# Fitting a nanobody to a SnoaL-like polyketide cyclase

A tryptophan on a helix marked this site on the target, a SnoaL-like polyketide cyclase. Around it lay a proline-containing loop, a loop with hydrophobic side chains and an arginine from another helix.

Target sequence: MNRAENNTAIMKQFEIMINTADEALSRKLISEKASFFTPASPVPLYGGKGYLSVVHWMRQGFSDVQWKLEEMVAAEDKVAVRWTMTGTHDGDFLGIKATGKKISVCVMNFYYFDEDGKISNDIAAEGMIGILRGIGAMDR

Starting nanobody: EVQLVESGGGLVQPGRSLTLSCAASGFTVRNHWMGWYRQAPGKQRELVAAIFPITTEYADSVKGRFTISRDNAKNSIYLQMNSLRPEDTALYYCAAYIFLEGRMYWGQGTQVTVSS

Computed backbone of the complex, before any changes:
């Protein structure tokens, strides 16, 4: 199996990891040296536990949150993934009390792989929220 | 209104311990990245410890000596500082990253002085 096919197989396991918050799987798939940024943190997060911290953060407000892998484009050193993220707003999230509303959101990421075939970096699309934050529209 | 109020600073001898507290209001500490920074005279403010749902991070200079923790019921974070050294002398700041605004909020700081 070439590197791109291996990376695709890793992303299918990654889908299981994030949907189950599996710590052991996170250590298998993600480099201990991995670093990445998330909009929820002003500094990088690290390793598999860093990634799972974002999953647990989402679970605070959306106990049933799930990511469905919709499509991938794979290369030797990276995979671009399109996800559909769904959940029910059933917990307090960022000071907003549970509304019971369901969400369905397009999420896109580039995942980068090291020489050992582990995920070493992740870049997420920020989308319109990045623009709105940048102009102060979310202040208050 | 977002507010962060630090307490627990003071003058202590090397090798002793101190606990800093940060009471937050206007947001929920459970849902937000929180950190302790410090600034010694003439130096830049540096991250000492950070907490996010299941992860904590520490500056190398404090690993094994300092522990950050969170009490969601009190909407507070703490910094347990053990085996204090003169180099830990600084003004310590509580910080919160407010995701929707994309920016940091800071407390006024609490002074820690480690001296013989």
């Amino acid at each position: 199996m070439n590197r791109a096919e291996n990376n695709t197989a890793i992303m299918k396991q990654f889908e299981i990891m994030i949907n189950t918050a599996d710590e052991a799987l996170s250590r298998k798939l993600i480099s201990e040296k991995a670093s990445f940024f998330t909009p929820a943190s002003p500094v990088p997060l690290y390793g598999g536990k860093g990634y799972l911290s974002v999953v647990h953060w989402m679970r605070q407000g959306f106990s049933d949150v799930q990511w469905k892998l919709e499509e991938m484009v794979a290369a030797e050193d990276k995979v671009a993934v399109r996800w559909t993220m769904t959940g029910t707003h059933d917990g307090d999230f960022l000071g907003i009390k549970a509304t019971g509303k369901k969400i369905s959101v397009c999420v896109m990421n580039f995942y980068y792989f090291d020489e050992d075939g582990k995920i070493s970096n992740d870049i997420a699309a920020e989308g319109m929220i990045g623009i709105l934050r940048g102009i102060g529209a979310m202040d208050r | 209104e977002v507010q962060l109020v630090e307490s627990g600073g003071g003058l202590v001898q090397p090798g002793r311990s101190l606990t800093l507290s940060c009471a937050a209001s206007g947001f929920t500490v459970r849902n937000h990245w929180m950190g302790w920074y410090r600034q010694a005279p003439g130096k830049q403010r540096e991250l000492v410890a950070a907490i996010f749902p299941i992860t904590t991070e520490y500056a190398d200079s404090v690993k094994g000596r300092f522990t950050i923790s969170r009490d969601n019921a009190k909407n507070s974070i703490y910094l347990q500082m053990n085996s204090l050294r003169p180099e830990d002398t600084a003004l310590y700041y509580c910080a919160a990253y407010i995701f929707l605004e994309g920016r940091m909020y800071w407390g006024q700081g609490t002074q820690v002085t480690v001296s013989s």

All structures, and every verdict on whether a swap strengthened, weakened or preserved binding, were computed rather than measured. Numbering runs sequentially along each chain and follows no antibody scheme.

In the starting model, the binder's CDR1 reached that tryptophan, target W57, along with target Q60, L94 and S41 to V43. CDR2 lay along the target helix from K49 to W57. CDR3 met the target loop from P39 to P42, as well as target L94 and R133.

## The target loop around P39 and P42

The sequence containing W33F in CDR1 and M104F in CDR3 was predicted to bind more loosely than the start, and was set aside. Both phenylalanines kept their predecessors' partners, target S41, P42 and V43 for F33 and target P42 for F104. Elsewhere, binder E57 gained contact with target Y46, while binder Y97 came away from target A40 and S41, which may have weakened the fit against this loop.

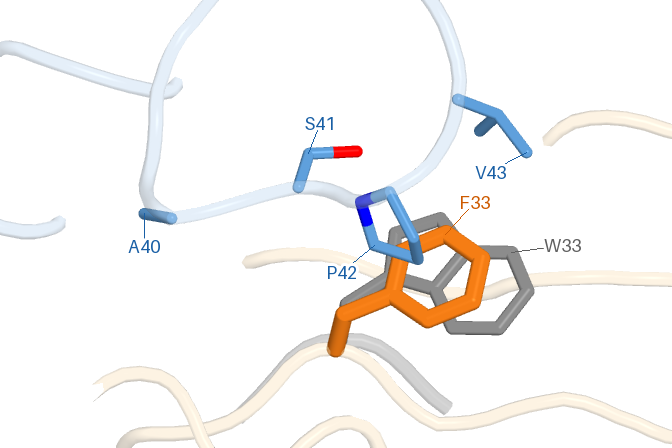
W33F is shown with the old side chain in gray, the new one in orange and target A40, S41, P42 and V43 in blue. Only one of the repeated predictions is pictured each time, with dashes for its possible hydrogen bonds; a bond that most other predictions lack is treated as absent in the text.

With N31T in CDR1 and Y97W and F99L in CDR3, predicted binding rose. W97 kept the tyrosine's packing on target A40, S41 and P42, but hydrogen-bonded to the target P39 backbone instead of R133, a role suited to the indole NH. L99 exchanged packing on target R133 for A40, and binder W33 gained a hydrogen bond to target S41. T31 kept a backbone bond to target W57 but lost target Q60, F93 and L94. A closer fit to the loop may explain the gain, though no single swap could be credited. All three entered the best design so far.

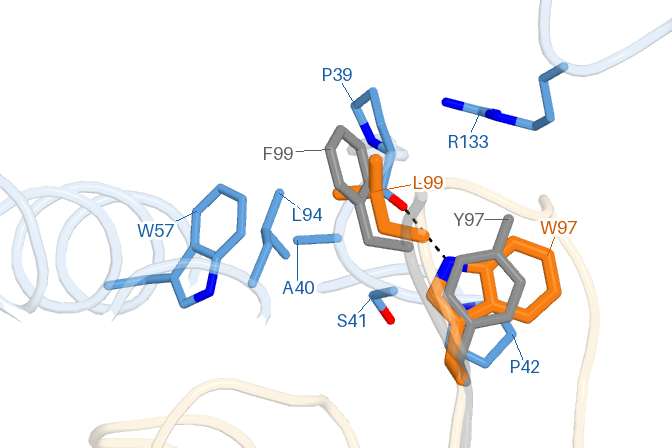
F99L and Y97W are shown with target P39 to P42, W57, L94 and R133.

## The helix face from S53 to Q60

F52E, P53Y and E57R, applied together to CDR2, yielded a far looser binder in the prediction and were dropped. Binder F52 had rested on a largely nonpolar patch of target A40, L45, S53, V54 and W57, whereas glutamate only grazed the surface. Binder Y53 and R57 found hydrogen bonds to the target backbone at A40 and P44, but backbone bonds from binder R30 and I54 disappeared. Replacing a well-packed ring with a charge that prefers water was a plausible cost.

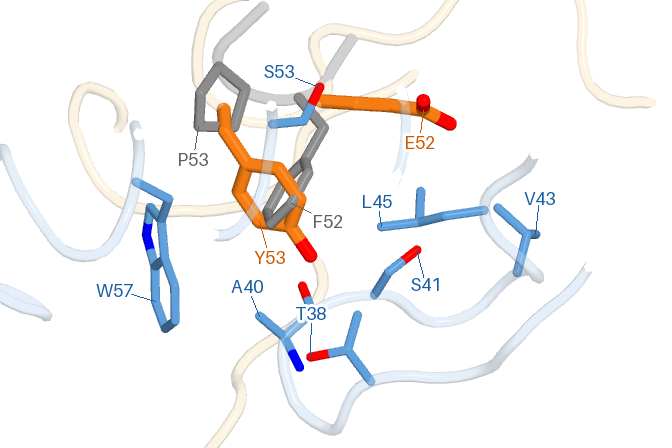
F52E and P53Y appear among target residues including A40, L45, S53 and W57.

In the variant with F52W and I54L, the binder's modelled hold was weaker, so neither swap was kept. W52 touched the same target residues as phenylalanine. L54 retained only target H56, giving up isoleucine's packing on target L52 and S53 and its backbone bond to S53. Hydrogen bonds from binder W33 and T55 also went. The larger ring, the altered branching or both may have unsettled CDR2.

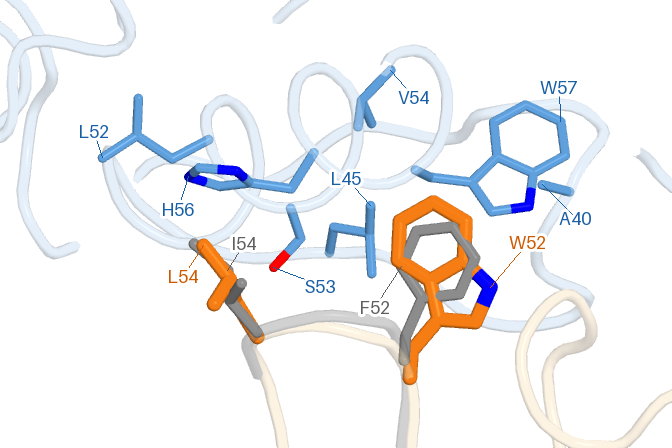
F52W and I54L are shown against target A40, L45, L52, S53, V54, H56 and W57.

According to the prediction, R30S in CDR1 made the binder no better or worse at holding the target. Serine lost arginine's packing on target Q60 but kept the backbone hydrogen bond to it, which needs no particular side chain. Binder P53 gained contact with target Q60, while binder I54 lost part of its contact with the helix. The best design so far kept R30.

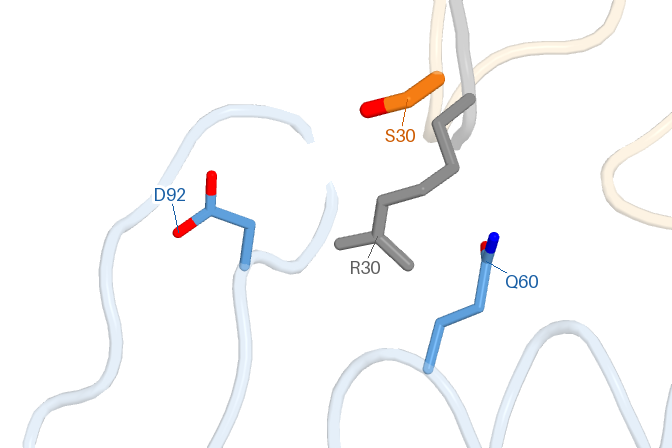
R30S is shown near target Q60 and D92.

The combination of W33Y, I54L and E101R, one swap in each CDR, was evaluated, and the computed call was strongly unfavorable. Y33 lost the hydrogen bond to target S41, and binder L54 and T55 lost theirs to target S53. R101 replaced a like-charge approach to target D139 with a salt bridge, but gave up glutamate's bridge to target R140. Packing on target V54 and M138 also lapsed. These scattered losses apparently outweighed the new charge pair, and no swap was retained.

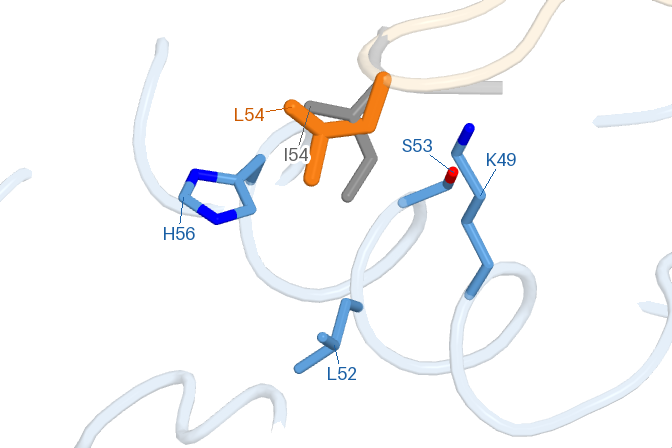
I54L appears beside target K49, L52, S53 and H56.

## The CDR3 surface and the rim near R133 and R140

The sequence containing W97M was predicted to bind more loosely, so tryptophan stayed. Methionine reached only target P42, losing the packing on target A40 and S41 and the hydrogen bond to the P39 backbone. Binder L100 also left target M138. Because this swap came alone, it pointed to the value of a broad ring with a hydrogen-bond donor, both of which methionine lacks.

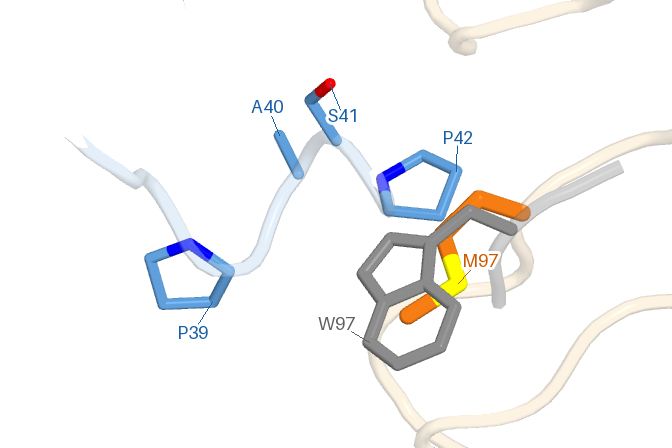
W97M is shown against target P39, A40, S41 and P42.

With G26W in place in CDR1, predicted binding stayed level, and the swap was not adopted. Glycine had only brushed target R140, and tryptophan found no lasting partner. The position probably lay too far out for added bulk to matter.

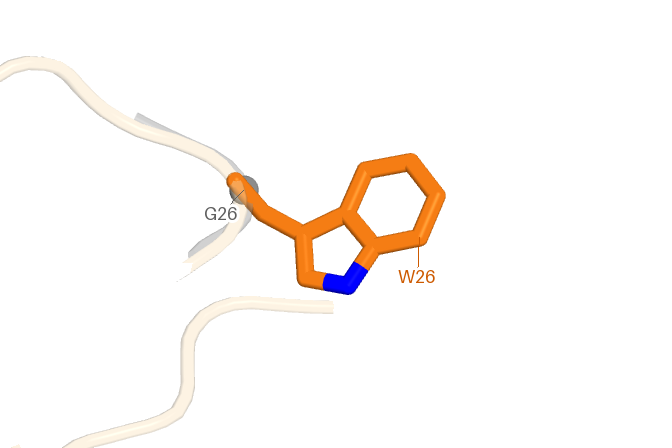
G26W is shown with no target residue close enough to be drawn.

R30Q in CDR1, with L99M and G102S in CDR3, yielded a binder predicted to match the best design so far, which remained unchanged. Q30 kept the backbone bond to target Q60 without arginine's packing. M99 covered target P39, A40, W57 and L94 as leucine had, though its backbone bond to target R133 was gone. S102, like glycine, merely skimmed target R133. Either aliphatic side chain seemed adequate for the nonpolar surface under position 99.

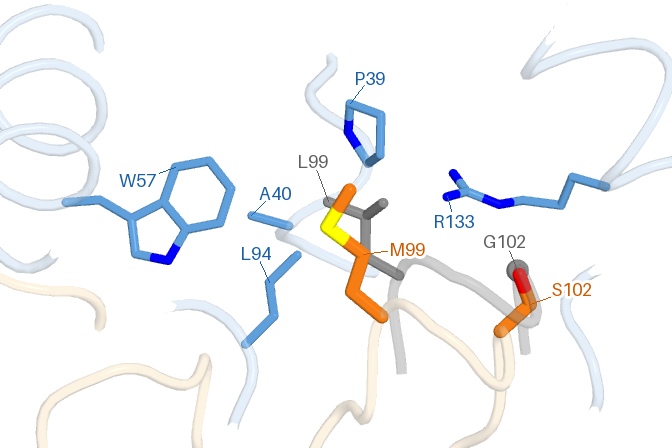
L99M and G102S appear with target P39, A40, W57, L94 and R133.

In the variant with T31N in CDR1 and G102W in CDR3, the modelled hold was stronger, and both swaps joined the best design so far. Asparagine restored the hydrogen bond to target Q60. W102 settled against target P39 and R133, where glycine had offered almost nothing, and a flat indole generally suits both proline rings and arginine side chains. Binder L99 lost target A40 and binder L100 lost target M138. Either swap, or both, could have supplied the gain.

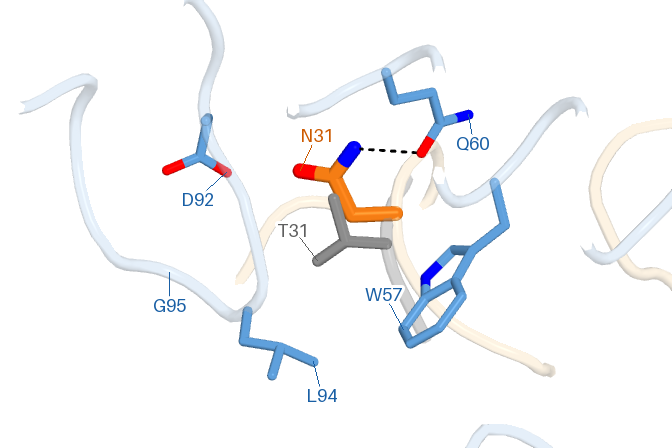
T31N is shown with target W57, Q60, D92, L94 and G95.

## The patch around target W57 and A40

According to the prediction, F52W and I54L made this updated binder worse at holding the target, and the pair was again discarded. This time W52 and L54 preserved their predecessors' contacts, including the backbone bond to target S53, and binder L99 regained target A40. The contacts did not explain the result, so the losses seen earlier with this pair were unlikely to be the whole story.

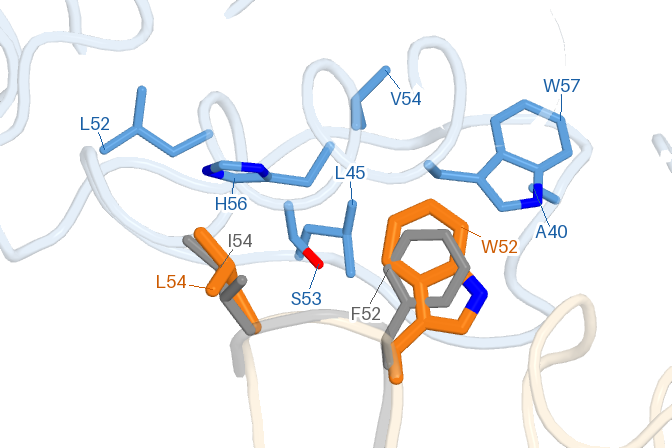
F52W and I54L appear beside target A40, L45 and helix residues from L52 to W57.

P53A in CDR2 was evaluated alone, and the computed call was favorable. Proline had leaned on target W57, whereas alanine lay against target S53. Binder F52 gained a backbone hydrogen bond to that serine and lost contact with target V54. Removing proline's ring may have let the CDR2 backbone sit better against the helix. A53 was carried forward.

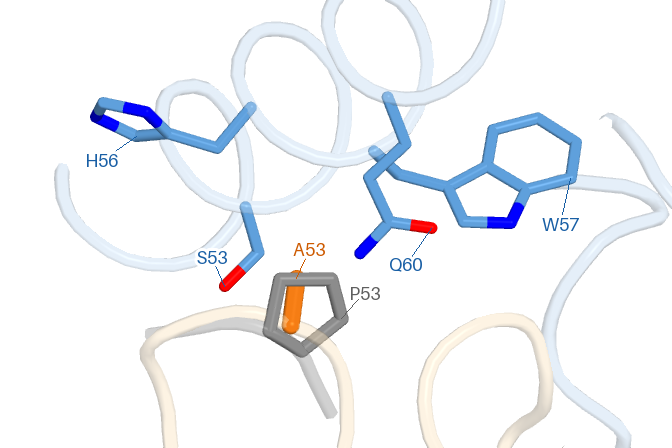
P53A is shown with target S53, H56, W57 and Q60.

The sequence containing N31S was predicted to bind with unchanged tightness, and N31 stayed. Serine kept the backbone bond to target W57 but lost the hydrogen bond to target Q60. That bond therefore looked dispensable, hinting without proof that W102 had contributed more to the earlier paired gain.

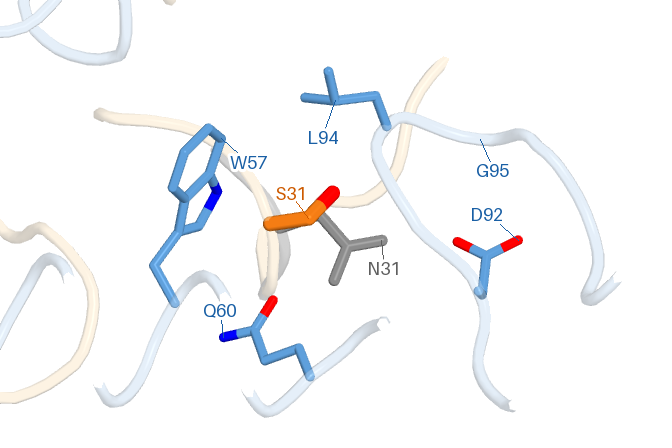
N31S appears near target W57, Q60, D92, L94 and G95.

With F52H and W97V in place, predicted binding fell sharply, and both were rejected. The complex could not be modelled reliably, so no new contacts could be read. Histidine is more polar than the phenylalanine that had covered target L45 and W57, and valine lacks the reach and donor that tryptophan had offered the target P39 loop. Either change may have contributed.

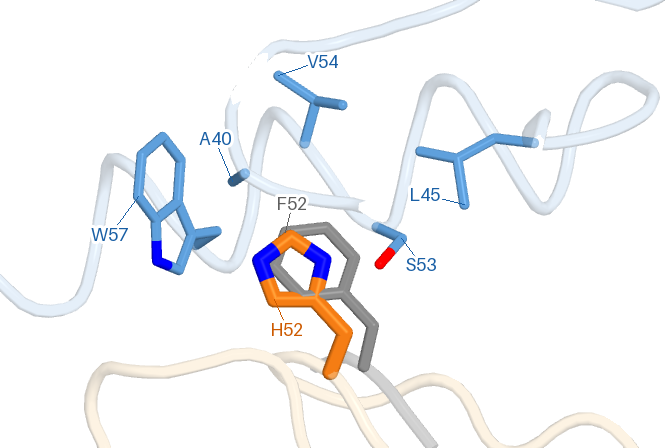
F52H is shown with target A40, L45, S53, V54 and W57.

N31L and F52W, applied together, yielded a looser binder in the prediction and were not kept. L31 traded the hydrogen bond to target Q60 for packing on target Q60, D92 and F93. W52 added target T38 and V54 but lost the backbone bond to target S53. Binder H32 left target L94, and binder R30 bonded to target Q60 through its side chain instead of its backbone. Wider contact apparently did not make a better fit.

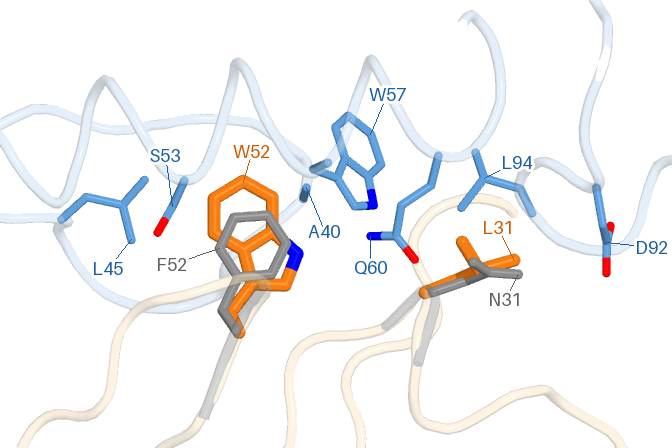
F52W and N31L appear with target A40, L45, S53, W57, Q60, D92 and L94.

In the variant with F52Q and W97F, the modelled hold was far weaker, and neither swap was adopted. Q52 hydrogen-bonded to the target A40 backbone but gave up phenylalanine's packing. F97 still covered target A40, S41 and P42, yet had no donor for the P39 backbone. CDR2 contacts also shifted, with binder I54 leaving target L52 and S53. Lost nonpolar packing and the missing indole bond were both plausible causes.

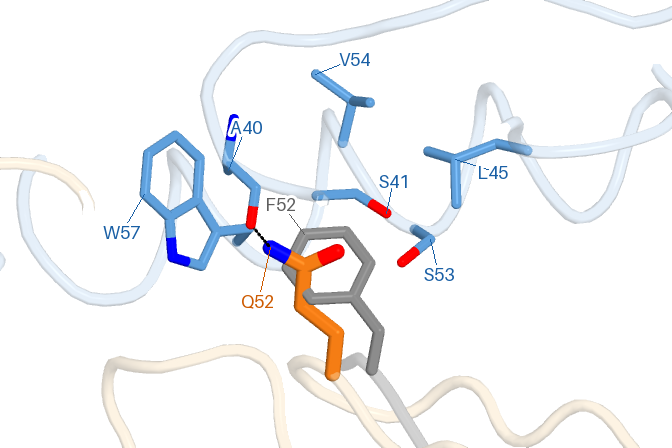
F52Q is shown against target A40, S41, L45, S53, V54 and W57.

## The whole interface

The best design overall carried P53A, Y97W, F99L and G102W, with position 31 back at its original asparagine. It was predicted to bind far better than the start, and its interface was modelled with confidence.

Final nanobody: EVQLVESGGGLVQPGRSLTLSCAASGFTVRNHWMGWYRQAPGKQRELVAAIFAITTEYADSVKGRFTISRDNAKNSIYLQMNSLRPEDTALYYCAAWILLEWRMYWGQGTQVTVSS

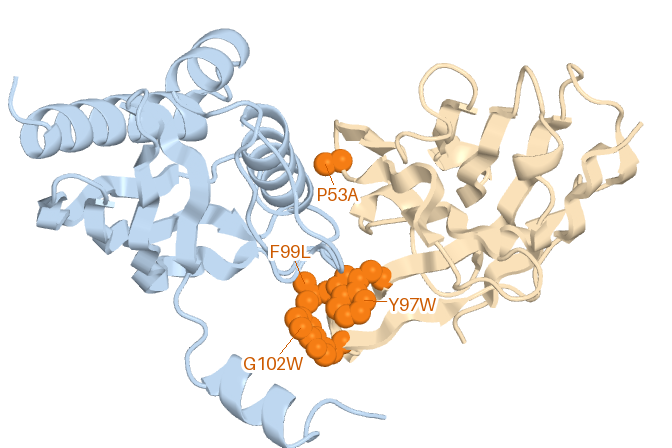
The whole final complex is shown with the target in pale blue, the binder in pale orange and side chains that differ from the start as orange spheres.

The predictions favored phenylalanine at binder position 52, over target A40, L45 and W57, and tryptophan at 97, lying along the target loop and bonding to its P39 backbone. They preferred alanine to proline at binder 53. Leucine or methionine suited binder 99, and tryptophan at 102 covered target P39 and R133, though its benefit was never isolated. Binder positions 30 and 31 accepted other polar side chains while keeping their backbone bonds, and bulk at 26 added nothing.

Every variant that replaced binder F52, whether with a charged, polar or larger residue, was predicted to bind worse, as was every variant that replaced W33 or I54. Those swaps always came with others, so individual blame remained uncertain. On balance, the predictions favored keeping binder W33, F52, I54 and W97, placing a small side chain at 53, and avoiding polarity or extra bulk at 52 and loss of the indole at 97.